The target is the flagellar protein FliT from Oceanospirillaceae.

Target sequence: MAALSISQASELIWELNQTLEDAYWEASSMEEKDRIFNLIQLMMGEYMELLKVSVQDHHYDYEVISTSQEVLLQVMKDLQHAQMSIPRRQRTSVRLASLLNRLTAHMTAP

Starting antibody Fv, heavy chain (HC) then light chain (LC), each numbered sequentially: VH: EVQLQQSGAELARPGASVKLSCKASGYTFTSYEMQWVKQRPGQGLEWIGAIRPGLDFTRYIQNFKGKATLTADKSSSTAYMQLSSLASEDSAVYYCARVPDGGDTAAMDYWGQGTSVTVSS VL: DIVMTQSPASLSMAIGEKVTIRCITSTDVGNNSNWYQQKPGEPPKLLISETTKRQPGVPSRFSSSGYGTDFVFTIENMLSEDVADYYCLQQVGGDYTFGGGTKLEIK

Co-folded model of the target and the binder:
């Protein structure tokens, strides 16, 4: 299983945050909106830490910097398991699922 | 006590811009959505858009893209709506309203008193 | 794009009668139906959210039901204080739409 480099994680996290904003507005409940908003704040914090990493080091394997990996993983998994009574747009749902799966798979890899 | 205090009435000429404010108190400003609603004289309600302060996420219904711009200043707990390129159809009362945590995404539980905008030649 | 049809546009009812207002959407909105009352010179007031949840202080004579695309708002035993304009509001997929409104008057 290929690990994400810091460069790849930065791009993934940026794309994830753009997709989470779409999901925020498409959410069917304030409970889901608040979960999405919480994850966006965590991912923005992580993105800002990644921007501080020297360009020379962007080829190294990504590890969570700004908070505990366990907290971030739990927030992402809680969002993945949320059930909605109203479908969000299919394009957003597919993109969000893909991005979350890629990031959580990296964080749980041996 | 939650309160939303809106700015005073605006009189503007066609083609001008106005910036309306909505000062929030009694709750954590960055934790709740602020939504904006238009009502022309004697007519119904029209949803304009929303902002989530903090990260300043915005959403607009299609008719207001390019017309309305929503911003927020978390240091003063104030939401703003700028209306550009004013025309007679923009004459209306504009409301800000809060959506509480939990429940429906379009359930606005506290409303400002409204700001009247009049566009005249 | 949600096309929302609220009916009737106006309604005259006698005190004590049952008021019925409908909102029909072009797209399934689940239970995300909200109902507002507006009296002259006042901002709208939220009465019911999530189709059936009355807000604090709203009398039990106000109720609503439905799911998906067809929603009904009801006032049992109309009172003179219920004279107002009524609106539904719904959201799905990030599209927010008010119904066209219903003006409720005493007959």
């Amino acid at each position: 299983m290929a690990a994400l480099s810091i460069s790849q994680a930065s791009e993934l996290i940026w794309e994830l945050n753009q997709t989470l904003e779409d999901a925020y507005w498409e959410a069917s409940s304030m409970e889901e909106k608040d979960r999405i908003f919480n994850l966006i704040q965590l991912m923005m914090g992580e993105y800002m830490e990644l921007l501080k990493v020297s360009v020379q080091d962007h080829h190294y394997d990504y590890e969570v910097i700004s908070t505990s990996q366990e907290v971030l993983l739990q927030v992402m998994k809680d969002l993945q398991h949320a059930q909605m009574s109203i479908p969000r747009r299919q394009r957003t749902s597919v993109r969000l699922a893909s991005l979350l799966n890629r990031l959580t798979a990296h964080m749980t890899a041996p | 006590e939650v309160q939303l205090q809106q700015s005073g009435a605006e009189l503007a000429r066609p083609g001008a811009s106005v910036k309306l404010s909505c000062k929030a108190s009694g709750y954590t400003f960055t934790s709740y959505e602020m939504q904006w609603v238009k009502q022309r004289p004697g007519q119904g309600l029209e949803w304009i858009g929303a902002i989530r302060p903090g990260l300043d996420f915005t959403r607009y219904i299609q008719n207001f893209k390019g017309k309305a711009t929503l911003t927020a200043d978390k240091s003063s707990s104030t939401a703003y709506m700028q209306l550009s390129s004013l025309a007679s159809e923009d004459s209306a009362v504009y409301y800000c309203a809060r959506v509480p945590d939990g429940g429906d995404t379009a359930a606005m539980d506290y409303w400002g008193q409204g700001t009247s905008v009049t566009v005249s030649s | 794009d949600i096309v929302m049809t609220q009916s009737p546009a106006s309604l005259s009812m006698a005190i004590g009668e049952k008021v019925t207002i409908r909102c029909i959407t072009s797209t399934d909105v689940g239970n995300n139906s909200n109902w507002y009352q507006q009296k002259p010179g006042e901002p709208p007031k939220l009465l019911i959210s999530e189709t059936t949840k009355r807000q604090p202080g709203v009398p039990s004579r106000f109720s609503s039901s439905g799911y998906g695309t067809d929603f009904v708002f009801t006032i049992e035993n109309m009172l003179s204080e219920d004279v107002a304009d009524y609106y539904c509001l719904q959201q799905v997929g990030g599209d927010y739409t008010f119904g066209g409104g219903t003006k409720l008057e005493i007959k």

The structures and every change in binding described below were computed, not measured at the bench.

## Trial 1: HC T58K

After HC T58K, the binder was predicted to show parity in affinity with the running best, here the starting design. T58 sits in CDR-H2, where its backbone hydrogen-bonded to target W25. K58 lost that bond and only grazed target E21 and W25. Lysine's positive charge near acidic E21 may have offset the loss, though the contact was light. The starting design stayed in place.

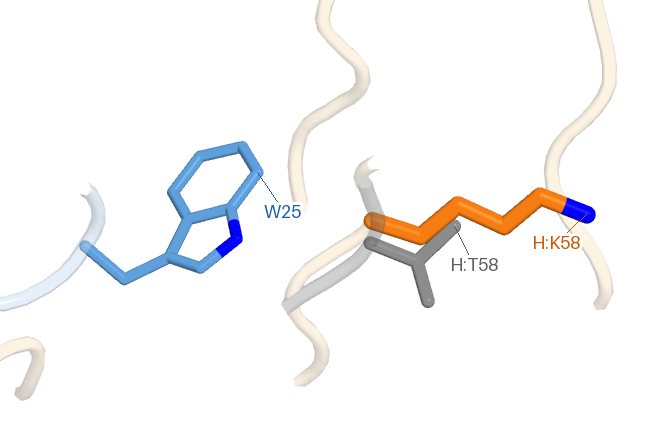
Close-up of HC T58K, with the old side chain in gray, the new one in orange and target W25 in blue. Throughout, dashed lines are the polar contacts of just the one model drawn; some don't hold up in repeat predictions, and the text doesn't count them.

## Trial 2: HC P53Q

Here HC P53Q was predicted to keep binding steady. P53, also in CDR-H2, had brushed target F37, and Q53 made no lasting contact with the target. Elsewhere, the LC Q91 side chain gained a hydrogen bond to the backbone of target W25, while the backbone bonds from HC T58 to W25 and from LC G93 to target R89 disappeared. HC R59 also no longer sat near R89, which carries the same charge. Position 53 probably contributed little to begin with. The running best was unchanged.

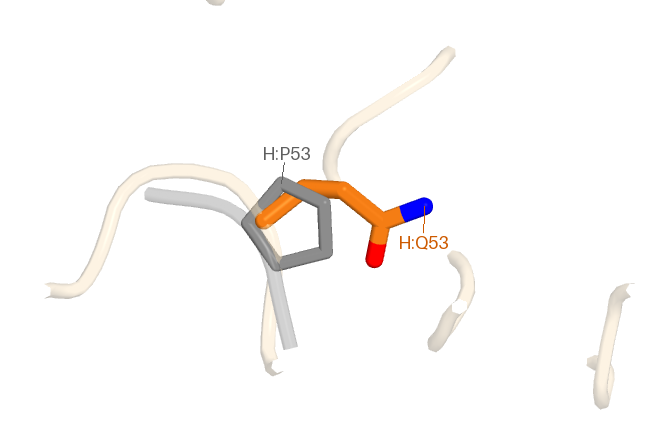
Close-up of HC P53Q, the old binder laid onto the new pose, with no target residue near enough to be drawn.

## Trial 3: HC R52Y

HC R52Y was, by prediction, a large loss for binding. In CDR-H2, R52 had hydrogen-bonded to target Y24, rested against Y24 and F37, and formed a salt bridge with target D34. With Y52, the model did not settle on a reliable pose, so no new contacts can be read. A likely reason is that tyrosine, though able to hydrogen-bond, has no positive charge to pair with D34. The replacement was dropped.

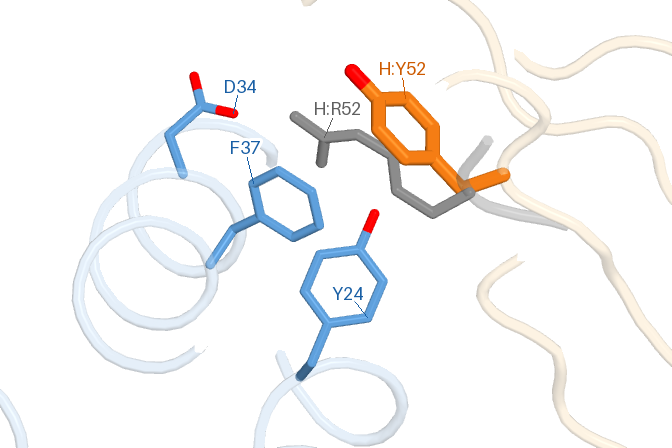
Close-up of HC R52Y with target Y24, D34 and F37.

## Trial 4: HC E33D

Of the two, the running best and the HC E33D variant, the predicted better binder of the target was the variant, by a clear margin. E33, in CDR-H1, had hydrogen-bonded to target Y24, lain against W25 and formed a salt bridge with target K33. D33 gave up the Y24 bond but kept the W25 contact and the salt bridge, and now also lay against K33.

The pose shifted too. HC R59 gained a salt bridge with target D22, and HC D101 gained contact with target M30, including a side-chain hydrogen bond to its backbone. In exchange, HC R52 lost F37, HC T58 lost its backbone bond to W25, and HC R59 moved away from R89. The shorter acid probably helped by keeping its charge while allowing this rearrangement. HC E33D was carried forward as the new running best.

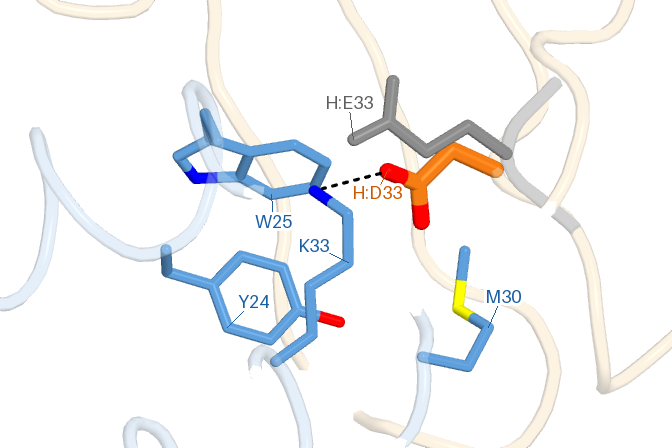
Close-up of HC E33D, the old binder laid onto the new pose, with target Y24, W25, M30 and K33.

## Trial 5: HC Y32H/F57L

HC Y32H/F57L against the target: no effect predicted. Y32, in CDR-H1, had grazed target M30, and H32 touched nothing steadily. F57, in CDR-H2, had lain against target E21, Y24, W25, F37 and I40; L57 kept all of these but I40.

The pose shifted, with HC D33 bonding to and resting on Y24 and HC R52 reaching W25. HC R59 lost its salt bridge with D22, and HC D101 lost M30. Leucine is also hydrophobic, which may be why most of the patch survived, but the pair cannot show what each replacement did. The running best stood.

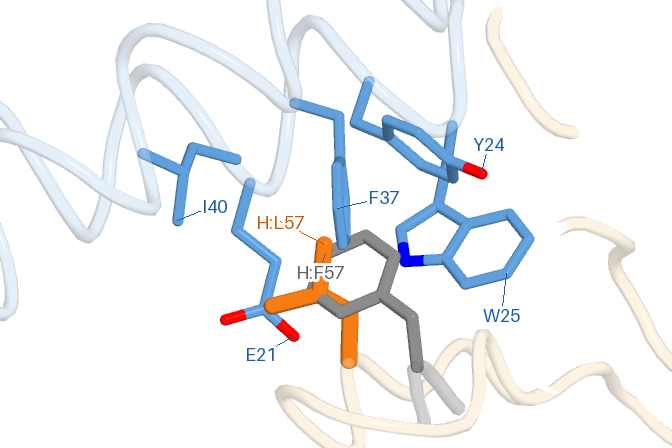
Close-up of HC F57L with target E21, Y24, W25, F37 and I40.

## Trial 6: HC I51P/LC T27R

Consequence of HC I51P/LC T27R: greatly weakened binding, as predicted. I51, in CDR-H2, had lightly touched target W25, and T27, in CDR-L1, had lightly touched target R91. The model gave no dependable pose for the variant, so its contacts are unknown. Proline restricts the backbone, and arginine places a positive charge near another at R91; either could have contributed, and the trial does not separate them. The running best was kept.

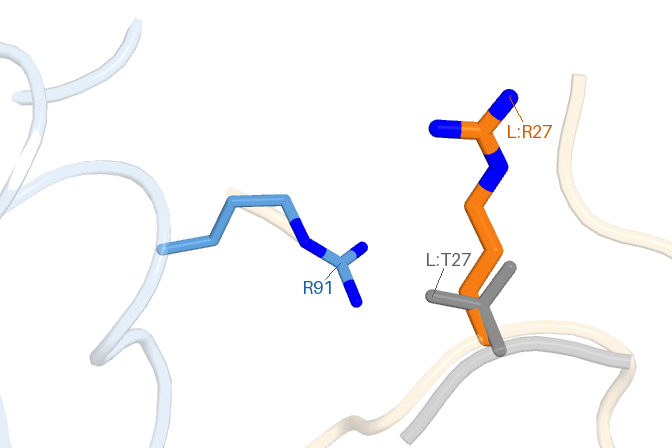
Close-up of LC T27R, the variant laid onto the earlier design's pose, with target R91.

## Trial 7: HC D33Y/LC G93R

After HC D33Y/LC G93R, the binder was predicted to show a large loss in affinity relative to the running best. D33 had lain against target W25 and K33 and formed a salt bridge with K33. G93, in CDR-L3, had made a backbone hydrogen bond to target E26. Again no trustworthy pose emerged. Tyrosine cannot supply the negative charge that had paired with K33, which may explain part of the loss, but the share due to G93R is unresolved. Neither replacement was kept.

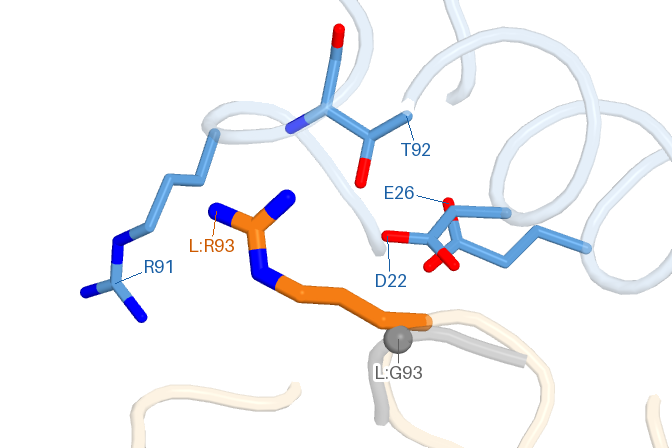
Close-up of LC G93R, the variant laid onto the earlier design's pose, with target D22, E26, R91 and T92.

## Trial 8: HC D104S

Here HC D104S was predicted to leave binding steady. D104 sits in CDR-H3 and had no lasting contact with the target; S104 merely skimmed target S28. With so little contact before or after, a neutral result is unsurprising. The running best remained the HC E33D design.

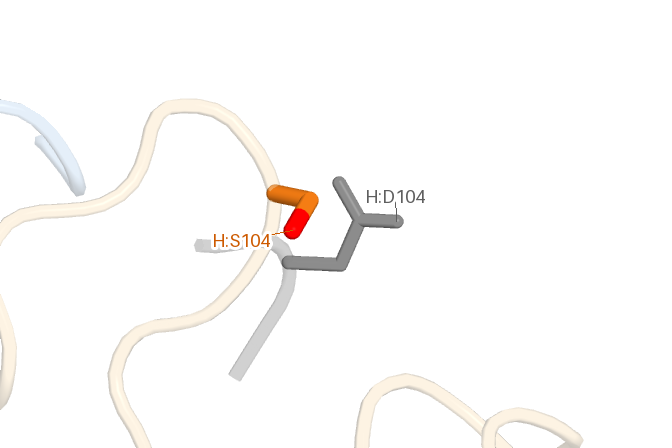
Close-up of HC D104S, with no target residue near enough to be drawn.

## Trial 9: HC F57I/LC Q91F

HC F57I/LC Q91F was predicted to be a clear gain for binding. I57 kept F57's contacts with target E21, W25, F37 and I40 and let go of Y24. In CDR-L3, Q91 had used its side chain to hydrogen-bond to the backbone of W25, its own backbone to bond to R89, and had rested on E26. F91 replaced all this with contact along target E26, A27 and S28.

The pose shifted as well: HC D33 bonded to and lay against Y24, and HC R52 reached W25, while HC R59 lost D22 and HC D101 lost M30. Phenylalanine's larger nonpolar surface may have helped the light chain, though the gain belongs to the pair. Both replacements were carried forward, on top of HC E33D.

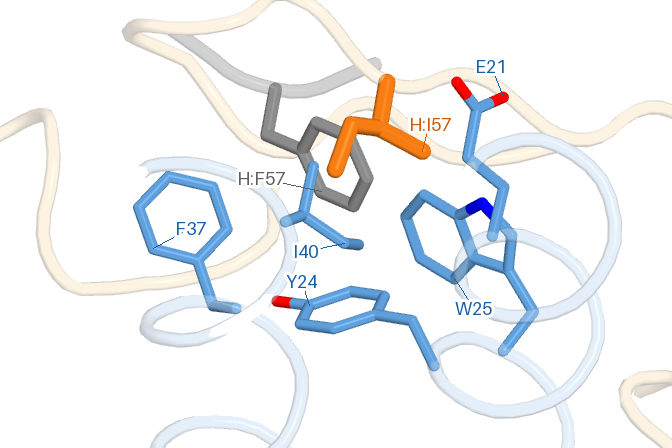
Close-up of HC F57I with target E21, Y24, W25, F37 and I40.

## Trial 10: LC G93D

Of the two, the running best and the LC G93D variant, the predicted better binder of the target was neither. G93 had made a backbone hydrogen bond to target R89; D93 lay against R89 and formed a salt bridge with it. LC D95 lost its own salt bridge with R89, LC F91 lost E26 and HC R52 lost W25, while HC T105 gained contact with S28. One acid probably took over the other's role, leaving little net change. The running best stayed.

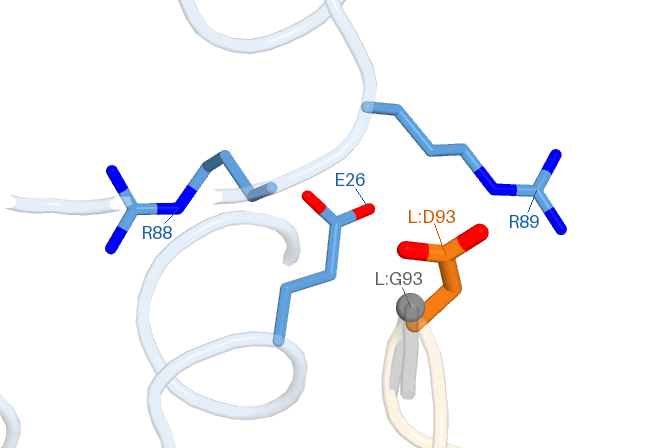
Close-up of LC G93D with target E26, R88 and R89.

## Trial 11: LC G93Y

LC G93Y against the target: no effect predicted. In place of G93's backbone bond to R89, Y93 rested on target P87, R88 and R89. The salt bridge between LC D95 and R89 was lost, as was HC R52's contact with W25, and HC R59 no longer sat near R89. The ring's added surface may have made up for the missing charge pairing. The running best was unchanged.

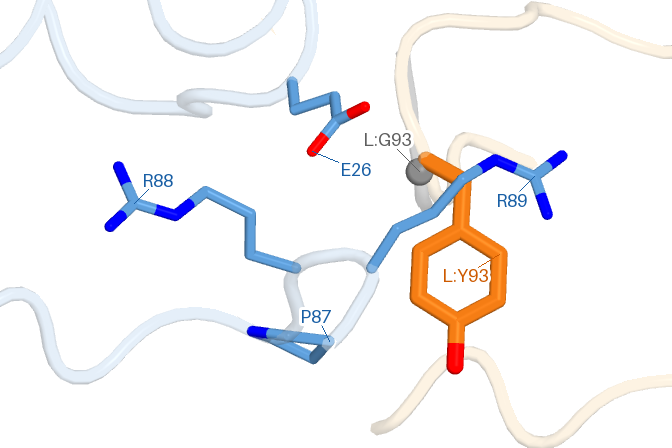
Close-up of LC G93Y with target E26, P87, R88 and R89.

## Trial 12: HC R52W/R59I

Consequence of HC R52W/R59I: greatly weakened binding, again a prediction. R52 had hydrogen-bonded to Y24, lain against Y24, W25 and F37, and formed a salt bridge with D34. R59, also in CDR-H2, had rested on W25 close to the like-charged R89. The variant had no reliable pose. Losing the positive charge opposite D34 is a plausible cause, in keeping with R52Y, but the effect of R59I was not isolated. Both were dropped.

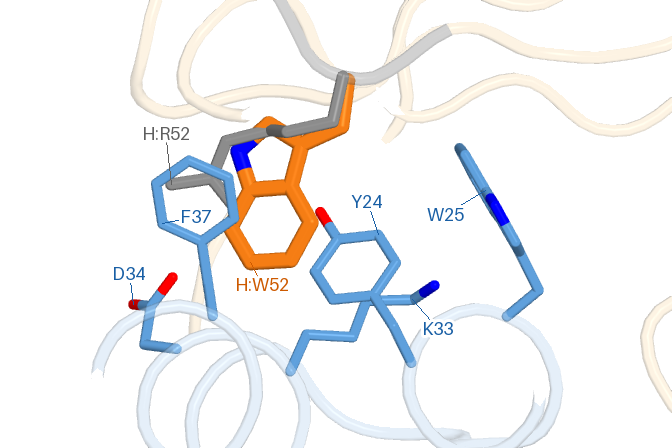
Close-up of HC R52W, the variant laid onto the earlier design's pose, with target Y24, W25, K33, D34 and F37.

## Trial 13: HC S31L/V99F

After HC S31L/V99F, the binder was predicted to show a clear loss in affinity relative to the running best. In CDR-H1, S31 and L31 alike only grazed target M30. In CDR-H3, V99 had skimmed M30, whereas F99 skimmed K33. The backbone-to-backbone hydrogen bonds from HC G103 to M30 and from HC T105 to S28 vanished, and LC F91 lost E26. The added bulk may have disturbed the CDR-H3 backbone, though which replacement did so is unclear. The running best was retained.

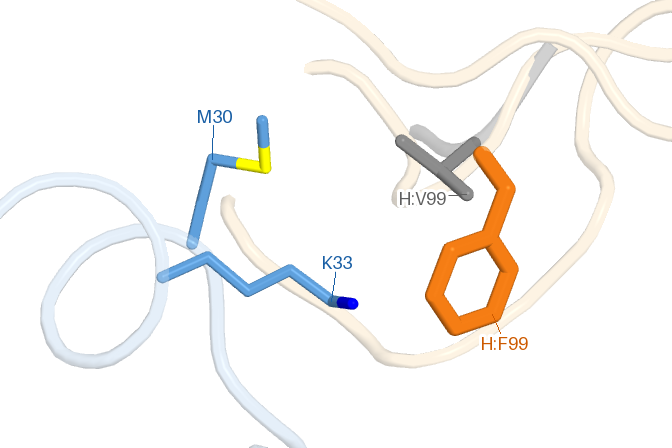
Close-up of HC V99F with target M30 and K33.

## Trial 14: HC S31T/LC G94L

Here HC S31T/LC G94L was predicted to lower binding greatly. T31 touched M30 as lightly as S31 had. In CDR-L3, G94 had only skirted target W25 and E26, while L94 lay firmly against both. Yet HC G103 and HC T105 lost their backbone bonds to M30 and S28, HC R52 lost W25, and HC D101 came near the like-charged D34. Leucine's size may have cost more than its new contacts returned, although the replacements were tested only together. The running best stood.

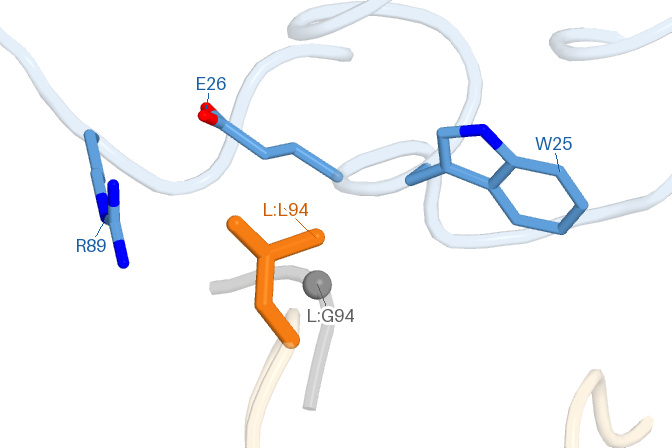
Close-up of LC G94L with target W25, E26 and R89.

## Trial 15: HC R59S/LC N32W

HC R59S/LC N32W was predicted to be a large loss for binding. S59 still rested on W25 but no longer sat near R89. In CDR-L1, N32 had lain against target I86; W32 lay against S28 instead, and HC T105 lost its backbone bond to S28. Tryptophan may simply be too large for that spot, but these modest changes do not fully account for so large a drop. Neither replacement was kept.

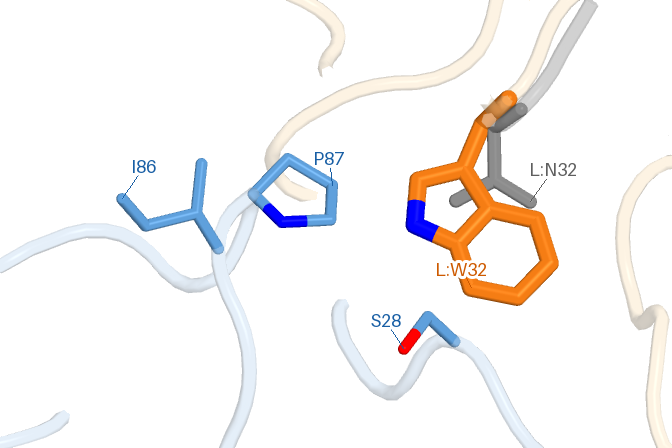
Close-up of LC N32W with target S28, I86 and P87.

## Trial 16: HC S31R/LC F91W

Of the two, the running best and the HC S31R/LC F91W variant, the predicted better binder of the target was clearly the running best. R31 gained a salt bridge with D34, and W91 touched the same E26, A27 and S28 that F91 had. The contacts therefore do not explain the loss, and neither replacement can be singled out. The running best was kept.

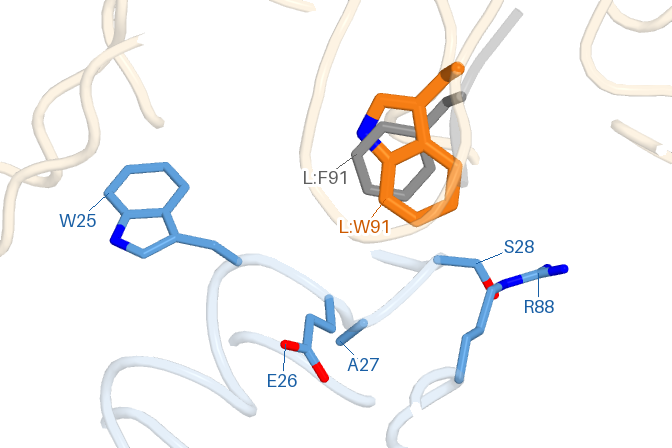
Close-up of LC F91W with target W25, E26, A27, S28 and R88.

## Trial 17: HC D33G/I57L

HC D33G/I57L against the target: predicted strongly unfavorable. D33 had bonded to Y24, lain against Y24 and W25, and formed a salt bridge with K33; G33 made no steady contact. L57 gained Y24 but lost I40, keeping E21, W25 and F37. HC T105 exchanged its backbone bond to S28 for side-by-side contact. Glycine has no charge to offer K33, a likely contributor, though the two replacements were not separated. The running best held.

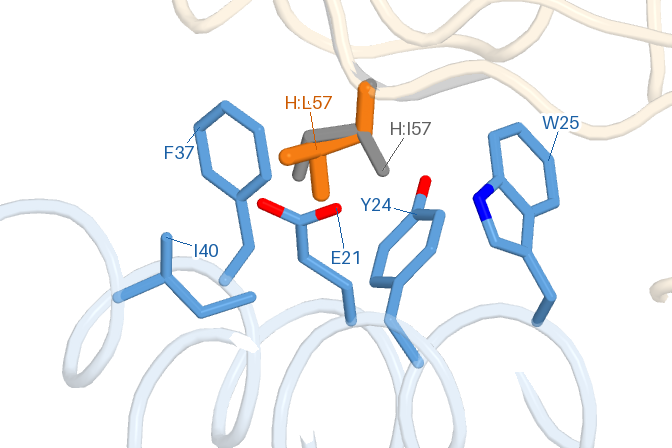
Close-up of HC I57L with target E21, Y24, W25, F37 and I40.

## Trial 18: HC L55Y/G103S

Consequence of HC L55Y/G103S: clearly weakened binding, by prediction. In CDR-H2, L55 had rested on target F37, I40 and Q41; Y55 kept F37, lost the other two and reached M44. In CDR-H3, G103 had held M30 through a backbone-to-backbone hydrogen bond, while S103 only grazed S28, S29 and M30. The lost backbone bond may have mattered, but so may the altered CDR-H2 contact. Neither replacement was carried forward.

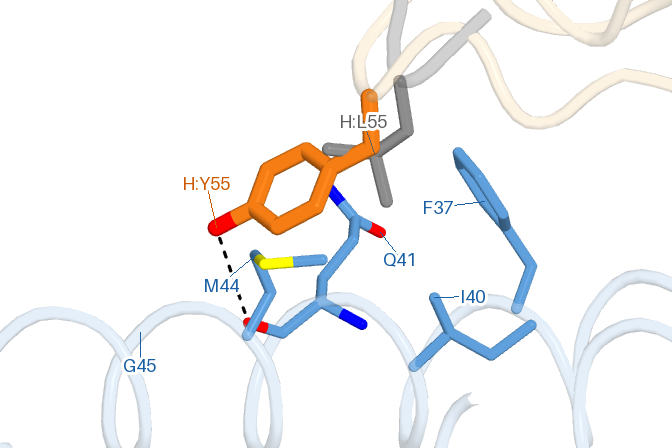
Close-up of HC L55Y with target F37, I40, Q41, M44 and G45.

## The design that came out best

The best design overall was the one reached in trial 9, carrying HC E33D/F57I and LC Q91F. Its predicted binding was far stronger than that of the starting design.

Final sequence: VH: EVQLQQSGAELARPGASVKLSCKASGYTFTSYDMQWVKQRPGQGLEWIGAIRPGLDITRYIQNFKGKATLTADKSSSTAYMQLSSLASEDSAVYYCARVPDGGDTAAMDYWGQGTSVTVSS VL: DIVMTQSPASLSMAIGEKVTIRCITSTDVGNNSNWYQQKPGEPPKLLISETTKRQPGVPSRFSSSGYGTDFVFTIENMLSEDVADYYCLQFVGGDYTFGGGTKLEIK

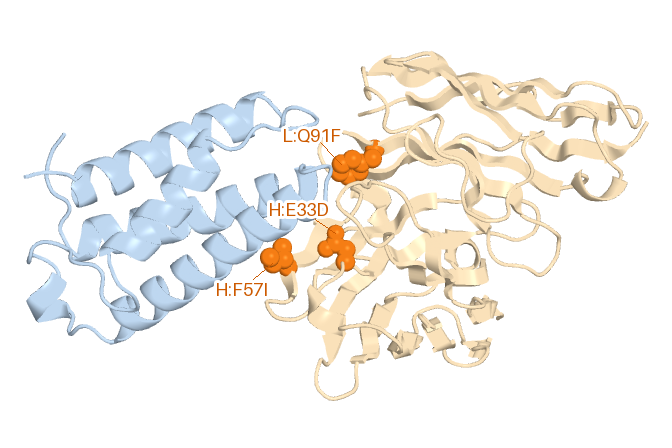
The whole final complex, with the target in pale blue, the binder in pale orange and the side chains that differ from the start as orange spheres.

## What this target wants from a binder

The predictions favor a charged pair at the center of the heavy chain. HC 33 wants a short acid facing target K33: aspartate beat glutamate on its own, while tyrosine and glycine fell far behind, each alongside another replacement. HC 52 wants arginine for target D34 and Y24; tyrosine alone cost a great deal, and tryptophan did so in a pair.

Around that pair, HC 57 wants a hydrophobic side chain against W25 and F37. Isoleucine was part of the best design, but its advantage over phenylalanine or leucine was never isolated. Leucine at HC 55 and glycine at HC 103 are worth keeping, since changing both together hurt. On the light chain, phenylalanine at LC 91 suits the stretch from E26 to S28, again on paired evidence.

LC 93 tolerated aspartate and tyrosine near R89, but arginine there belonged to a pair that failed badly. HC 53, 58 and 104 accepted the single replacements tried, so they offer room for change but no demonstrated gain.

The predictions advise against removing the charge at HC 33 or HC 52. They also counsel caution with bulk at LC 32, LC 94 and HC 99, with proline at HC 51, and with replacing HC R59, although all of these were tested only in pairs. HC 31 remains open: all three of its replacements lost ground, each with a partner that could be to blame.